A Minibinder Against a PemK-like Protein

The surface covered by this binder belongs to a PemK-like protein from Cyanobacteriota. It is built mostly from strands and loops, with lysines and arginines set among small hydrophobic patches. The binder has 68 residues and meets this surface with two helices and the loop between them. All complexes here are modeled, and all binding outcomes are predictions drawn from them, not measurements.

Target sequence: MTTILPGEFWVAELPFTSGKISKKRPVLVLWLDGQDVVVAAVTSAKPRSRMDIELEDWAASGLRVASTVRLSRLDCLETSLLLGKIGQISPSDAETVKEIWDLEIKPQF

Starting binder sequence: QNEEEILEEELTNFMYQMAIYLDDLEELDPETRAEIEKQIEKDLPEIAKKFGISPEELLAEILAFAAQ

Predicted structure:
């Protein structure tokens, strides 16, 4: 509740979003770095790239609609921008995220 | 953490998510929008019952929350 852990889904306040000064979005916490947290965006839109992971267990994870993790949309946020915990990723969905991360998330140079 | 705090956190979580999804509806393809609207319609009565208010009252609370 008061602690933020990797693998948790949170509602975050994301500054500088297109069309608004800020926007609330679900995010997946990837790791913490002091007062910062690195997150992947979560969207209700269908997958649009091979870096998008459609969650199988979104309901058990606390999300209210079918949701997709976008590994191409990473942010580093101050932890104060995480407004409320939604839940945590399932073991099987976590395994999928890790597999796609290991395969795709690297410099192309 | 006591039961009252847990329920309040659950309501706040629900309200955040509903506000997000309602705001996003017009940006989504029609099939995805219909799926989300169906899920919201399913969830409103269940949550409203849990908190002892009508679905109409809960929707009003969600919309007021989103306007903040």
């Amino acid at each position: 509740m008061t602690t933020i852990l990797p693998g948790e889904f949170w509602v975050a306040e994301l500054p500088f979003t297109s069309g608004k000064i800020s926007k609330k979005r679900p995010v997946l916490v990837l790791w913490l770095d002091g007062q910062d947290v690195v997150v992947a965006a979560v969207t209700s839109a269908k997958p649009r790239s091979r870096m998008d992971i459609e969650l199988e267990d979104w309901a058990a994870s606390g999300l209210r609609v079918a949701s997709t993790v976008r590994l191409s949309r990473l942010d580093c946020l101050e932890t104060s921008l995480l407004l409320g915990k939604i839940g945590q990723i399932s073991p099987s969905d976590a395994e999928t995220v890790k597999e796609i991360w290991d395969l795709e998330i690297k410099p192309q140079f | 953490q006591n039961e009252e705090e847990i329920l309040e956190e659950e309501l706040t979580n629900f309200m955040y998510q509903m506000a997000i999804y309602l705001d996003d509806l017009e940006e989504l393809d029609p099939e995805t929008r219909a799926e989300i609207e169906k899920q919201i319609e399913k969830d409103l009565p269940e949550i409203a019952k849990k908190f002892g208010i009508s679905p109409e009252e809960l929707l009003a609370e969600i919309l007021a929350f989103a306007a903040q």

Mutations are always in the binder. Each mutant is made from, and compared with, the best design so far, which we call the template.

Mutant N13Q/F14W/Y21R shows a large predicted loss in affinity. All three positions lie on helix 1. In the template, Asn13 hydrogen-bonds to the backbone of target Lys85, Phe14 rests on target Arg64, and Tyr21 lies against target Arg64 and Val65. The mutant has no reliable modeled placement. An arginine at position 21 may be repelled by target Arg64, although its effect cannot be separated from those of the other mutations.

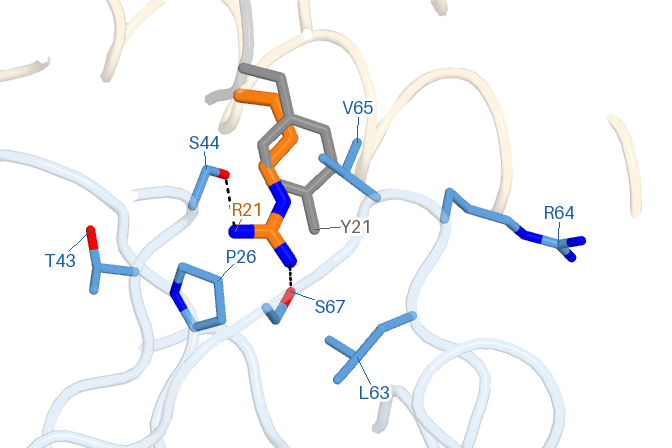
Y21R near target Pro26, Arg64 and Val65, with the old side chain in gray, the new one in orange and target residues in blue. Only one of the repeated predictions is pictured each time, with dashes for its possible hydrogen bonds; only those that persist from model to model count as bonds in the text.

Computed against the template, Q17Y/Y21P is strongly negative for binding. Binder Gln17, on helix 1, normally hydrogen-bonds to the backbone of target Gly62 and Arg64 and touches Leu63, Arg64 and Ile86. Tyrosine cannot reproduce the geometry of that amide, while proline removes the ring of binder Tyr21 and tends to break helices. Either could explain why no convincing complex emerges.

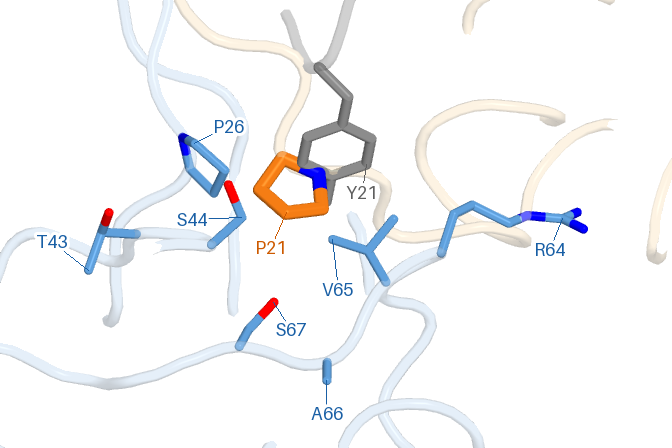
Y21P laid onto the template's pose, beside target Pro26, Arg64 and Val65.

The predicted interaction between the target and E9Q/E10K/I20A suffers badly. On helix 1, Glu9 has no lasting contact and Glu10 only grazes target Arg64, but Ile20 sits among target Val11, Lys24, Arg25 and Pro26. Alanine would leave that space underfilled, a likely reason the mutant cannot be placed with confidence. Losing negative charge near a basic surface may also contribute.

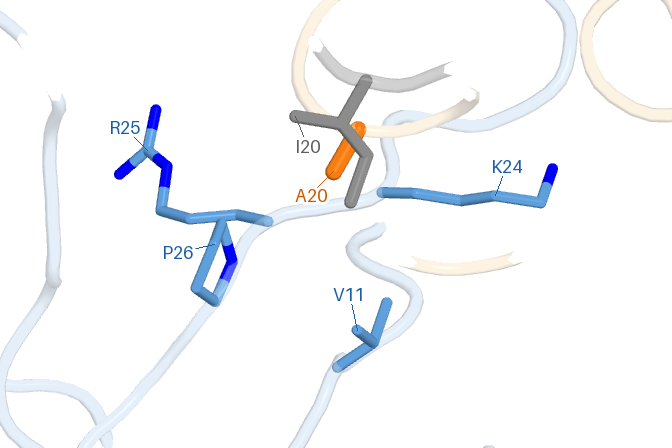
I20A among target Val11, Lys24, Arg25 and Pro26.

Upon Q17P/E27D/E35H, the complex is expected to form far less readily, and its geometry becomes uncertain. In the template, Glu27 on helix 1 forms a salt bridge with target Lys23, and Glu35 on helix 2 pairs with target Lys46. Aspartate has a shorter reach and histidine is mostly neutral, so both pairings may weaken, while proline removes the Gln17 amide and probably distorts helix 1.

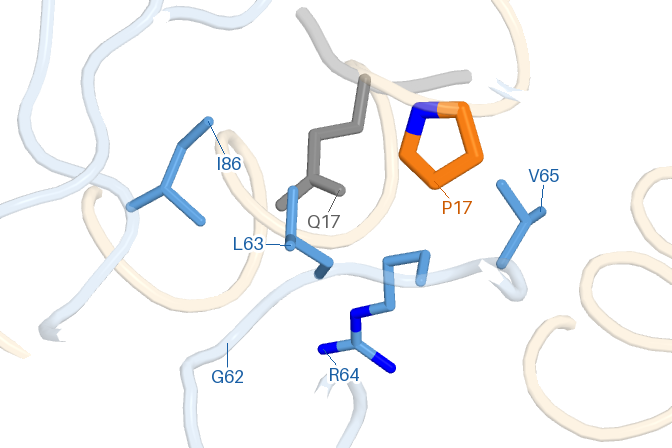
Q17P laid onto the template's pose, near target Gly62, Leu63, Arg64 and Ile86.

In terms of predicted binding, E10Q/Y21K makes the binder far inferior to the template. No dependable new contacts can be read. Since binder Glu10 is peripheral, suspicion falls on position 21, where a flexible cation replaces a flat ring against target Arg64 and Val65. The starting design remains the template.

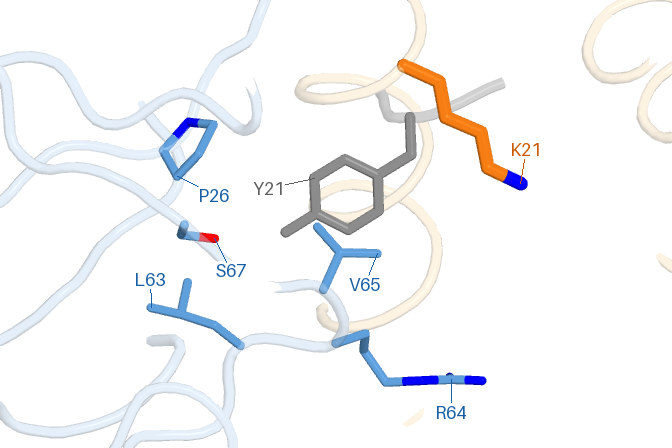
Y21K beside target Pro26, Arg64 and Val65.

Mutant T32E/I36T/F51N shows a predicted gain in affinity. All three sites are on helix 2. Where Thr32 only brushes target Ser44 and Lys46, Glu32 lies against Ala45 and Lys46, hydrogen-bonds to the Lys46 backbone and forms a salt bridge with Arg48. A longer, acidic side chain suits this basic target loop and is the likeliest source of the gain, though it is not tested alone. Binder position 36 shifts from target Val65 to Ser44, and position 51 makes no persistent contact in either form.

Elsewhere, binder Tyr21 trades target Arg64 for contact with Ser44 and a hydrogen bond to Ser67, and binder Glu27 adds a salt bridge to target Arg25. Binder Tyr16 loses target Leu83, and binder Glu35 loses its bridge to target Lys46. All three mutations are carried forward.

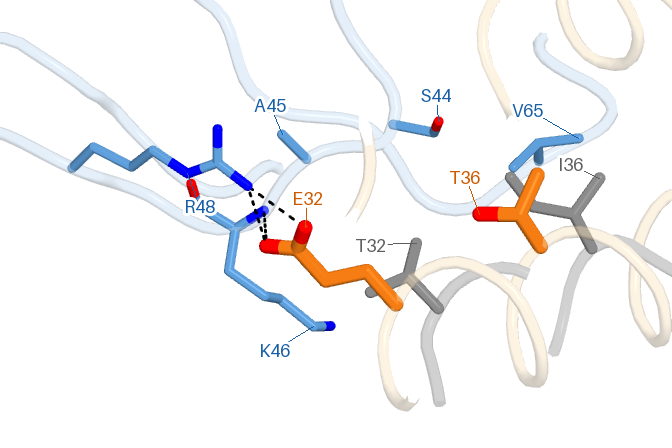
T32E and I36T with target Ser44, Ala45, Lys46, Arg48 and Val65.

Computed against this new template, Q17Y/L22D/Q39H is strongly negative for binding and yields no trustworthy arrangement. Gln39, on helix 2, contacts target Trp58, Val65 and Ala66 and hydrogen-bonds to the Ala66 backbone, so the mutant replaces two glutamines that grip the target's main chain. Leu22, on helix 1, has no regular target partner, but aspartate there could destabilize the binder itself.

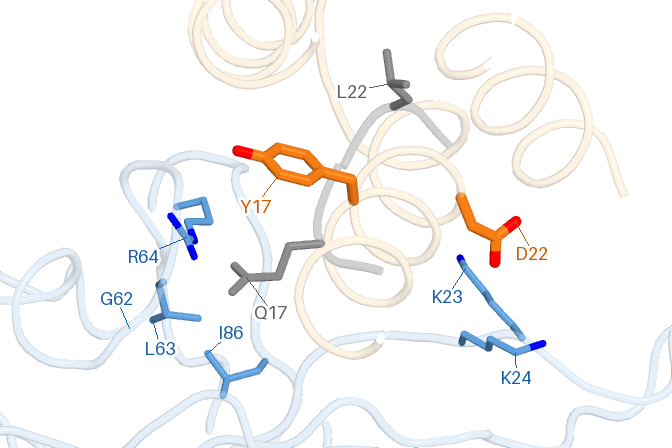
Q17Y and L22D with target Lys23, Lys24, Gly62 and Arg64.

The modeled interaction between the target and E8A/Q17Y/L22D suffers severely, leaving no well-defined complex. Glu8 on helix 1, like Leu22, has no sustained target contact. The only direct contacts at stake are those of binder Gln17 with target Gly62, Leu63 and Arg64. Tyrosine may be too bulky there, but damage to the fold from Asp22 remains possible.

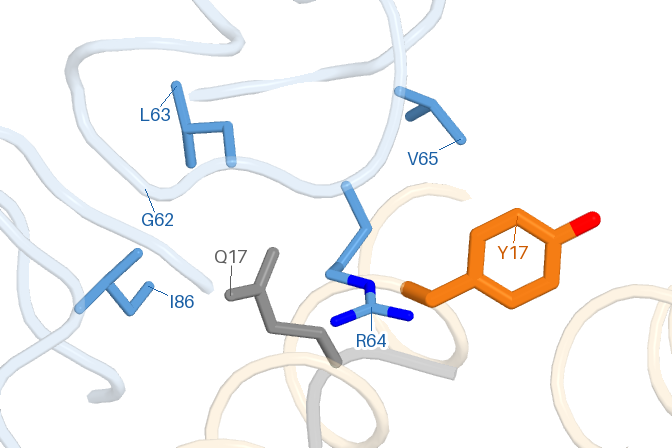
Q17Y beside target Gly62, Leu63, Arg64 and Ile86.

Upon Y16L/Q17Y/Q39H, the complex is predicted to form much less readily. Binder Leu22 is intact this time, yet the placement is still unreliable. Besides exchanging both glutamines, the mutant shrinks Tyr16, which reaches from helix 1 to target Val11 and Lys24. Q17Y is a recurring suspect, but its companions also alter the interface.

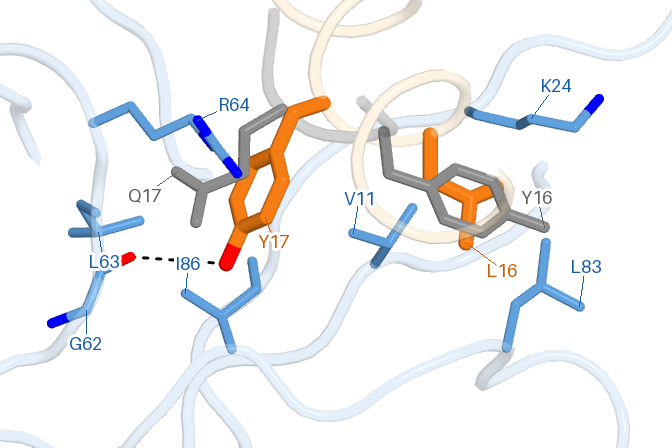
Q17Y and Y16L with target Val11, Lys24, Gly62 and Arg64.

For binding the target, Y16L/Q39H is expected to be far inferior to the template. Here the new contacts can be read. Binder Leu16 keeps target Val11 but loses Lys24, and binder His39 keeps target Trp58 and Val65 but loses Ala66, including the backbone hydrogen bond. Binder Tyr21 returns to target Arg64 from Ser44 and Ser67, and binder Glu27 loses its bridge to target Arg25. This thinner interface plausibly accounts for the drop, which occurs even with Gln17 in place.

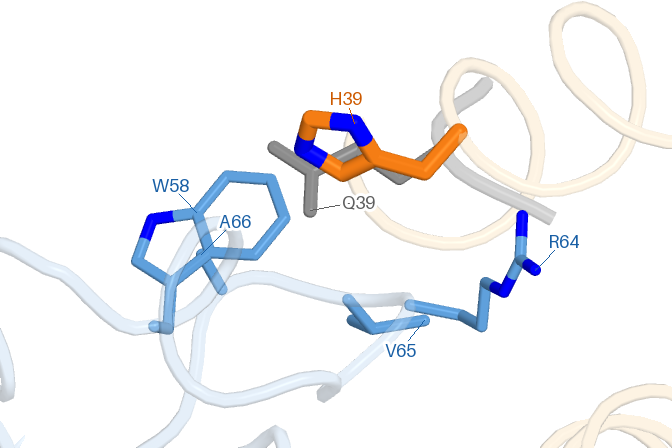
Q39H with target Trp58, Arg64, Val65 and Ala66.

Mutant Q17H/Y21Q/E27Y shows a large computed loss in affinity, with no credible binding position. It changes three kinds of contact along helix 1: the hydrogen bonds of Gln17 to the target backbone, the packing of Tyr21 against target Pro26, Ser44 and Val65, and the salt bridges of Glu27 to target Lys23 and Arg25. Glutamine offers less packing surface than a ring, and tyrosine supplies no negative charge, so several losses may add up.

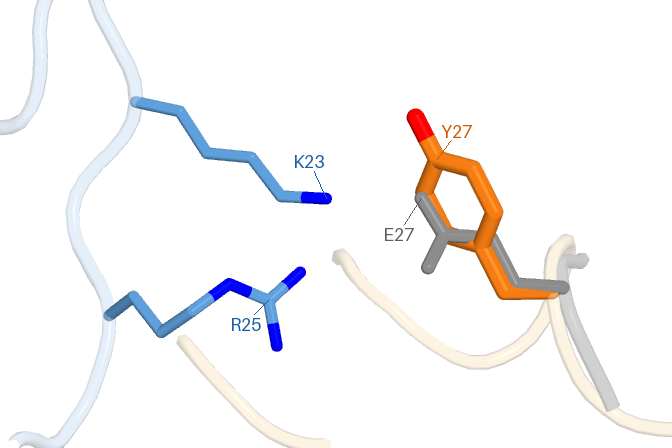
E27Y laid onto the template's pose, beside target Lys23 and Arg25.

Computed against the template, Y16L/Q39H/I40M is positive for binding. Binder Leu16 now holds target Lys24 and gives up Val11. Binder His39 preserves the glutamine's contacts with target Trp58, Val65 and Ala66, including the backbone hydrogen bond. Binder Glu35 regains target Lys46 and binder Thr36 meets target Val65, while the binder's Tyr21 and Glu27 shift as they do in Y16L/Q39H.

That double mutant differs only by I40M, so methionine makes the difference in this background. Its own contacts do not explain why: Ile40 skims target Val65, and Met40 merely skims Arg64 and Val65. Perhaps the flexible side chain lets helix 2 settle differently. All three mutations join the template.

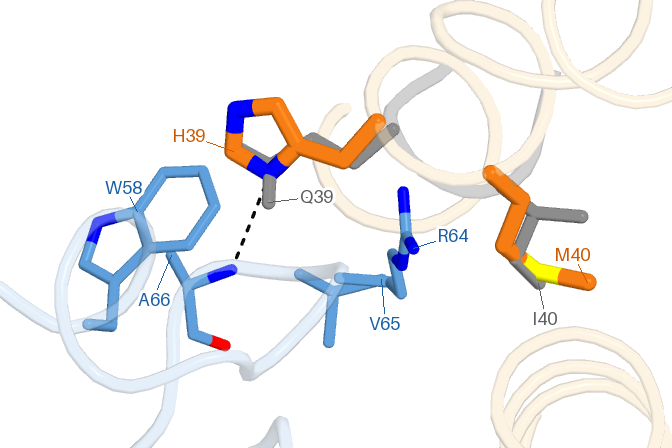
Q39H and I40M with target Trp58, Arg64, Val65 and Ala66.

The predicted interaction between the target and Q17Y/Y21Q/E32T suffers greatly, and the model settles on no clear complex. Restoring binder Thr32 removes the carboxylate that reaches target Arg48. Meanwhile, helix 1 loses the Gln17 hydrogen bonds and the Tyr21 ring against target Arg64 and Val65. Both helices probably lose purchase at once.

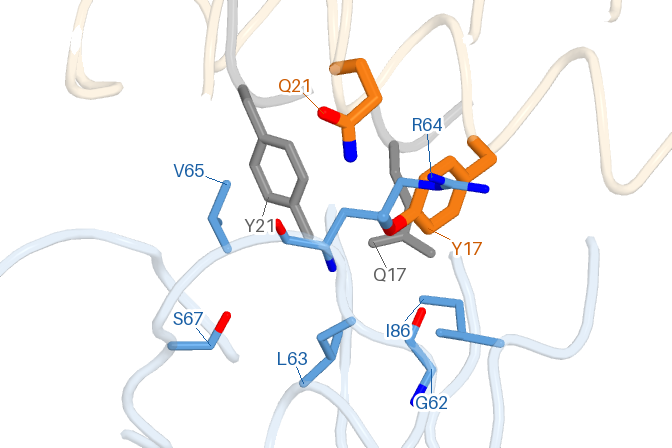
Q17Y and Y21Q with target Gly62, Leu63, Arg64 and Val65.

Upon N13W/H39D, the complex is predicted to form more readily. Binder position 13 exchanges a hydrogen bond to the backbone of target Lys85 for packing against Val11, Gly84 and Ile86, a nonpolar strand surface that should suit a broad indole ring. Binder Asp39 keeps target Trp58, Val65 and the hydrogen bond to the Ala66 backbone, and its charge may suit the basic surroundings. Neither mutation can be credited alone. Notice that binder Gln17 loses its hydrogen bonds to target Gly62 and Arg64 and its packing on Arg64, so these appear dispensable here. Both mutations are carried forward.

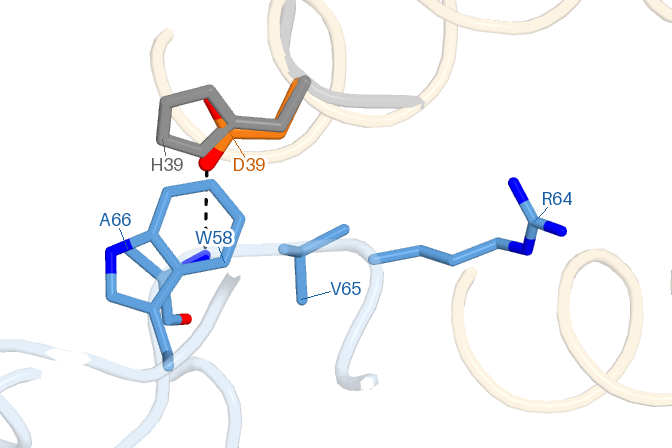
H39D with target Trp58, Arg64, Val65 and Ala66.

In terms of modeled binding, D24A/M40S makes the binder far inferior to the template, and its position on the target is unresolved. Alanine cannot keep the salt bridge from Asp24, on helix 1, to target Arg25. Binder Met40 has only glancing contact with target Val65, but we have seen that this position can matter, so a small polar serine may also be costly.

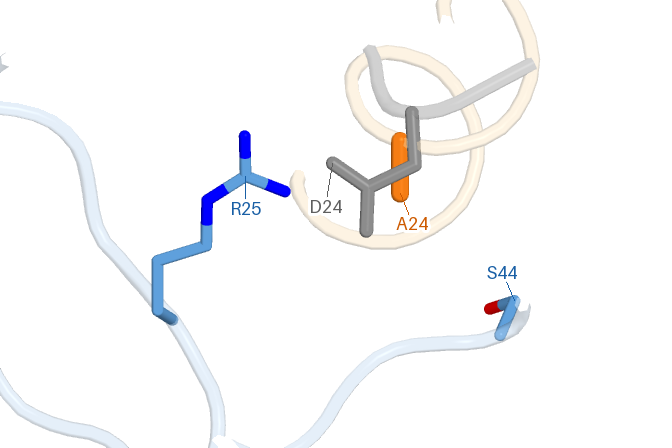
D24A laid onto the template's pose, near target Arg25 and Ser44.

Mutant Q17Y/L22D shows a steep predicted loss in affinity, without a reliable complex. In this template, Gln17 only lightly touches target Gly62, Arg64 and Ile86, and binder Leu22 still has no stable target contact. Lost contacts therefore explain little. Crowding by tyrosine or a fold weakened by aspartate is more plausible.

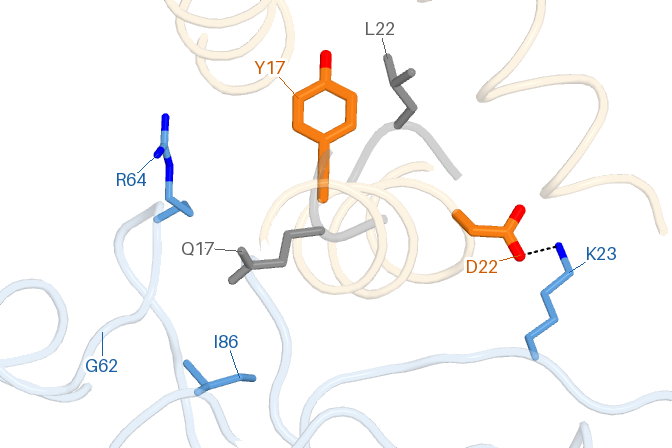
Q17Y and L22D with target Lys23, Gly62, Arg64 and Ile86.

Computed against the template, Q17Y/D39H is strongly negative for binding, and no new contacts can be assigned with confidence. Binder Asp39 engages target Trp58, Val65 and the Ala66 backbone, but histidine does so too in an earlier template. That points toward the bulk of Tyr17, although histidine may fit less well now that the binder carries Trp13. The template is unchanged.

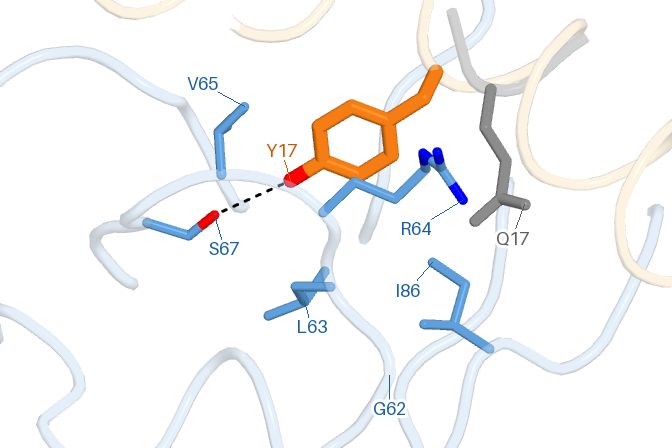
Q17Y near target Gly62, Leu63, Arg64, Val65 and Ile86.

The best design overall is N13W/Y16L/T32E/I36T/Q39D/I40M/F51N relative to the start. It is predicted to bind far better than the starting design, and its interface is modeled with confidence.

Final binder sequence: QNEEEILEEELTWFMLQMAIYLDDLEELDPEERAETEKDMEKDLPEIAKKNGISPEELLAEILAFAAQ

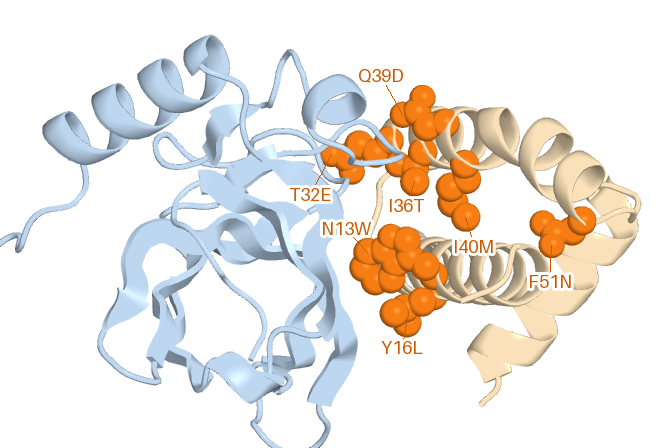
The whole final complex, with the target in pale blue, the binder in pale orange and side chains that differ from the start as orange spheres.

The predictions favor a binder that combines nonpolar packing with acidic partners for the target's basic residues. On helix 1, they favor a large aromatic at position 13 over target Val11, Gly84 and Ile86, a branched hydrophobe at 20 against target Val11, Lys24 and Pro26, and tyrosine at 21 on target Val65. Binder Phe14 and Met18 cover target Arg64, binder Leu16 meets target Lys24, and Leu28 in the binder's loop rests on target Ser44 and Ala45.

The favored acids are binder Asp23, Asp24, Glu32, Glu35 and Asp43, which pair with target Lys23, Arg25, Arg48, Lys46 and Arg64, respectively. Position 39 suits a polar side chain that lies against target Trp58 and Val65 while bonding to the Ala66 backbone, and binder Lys42 adds contact with target Trp58 and the Arg64 backbone. Methionine is favored at 40 despite its slight contact.

The predictions argue against proline in helix 1, tyrosine in place of Gln17, basic or smaller residues at 21, aspartate at 22, and trimming the binder's Ile20, Asp24 or Met40. Each of these warnings comes from mutants with several changes, so they mark likely risks whose individual costs remain unknown.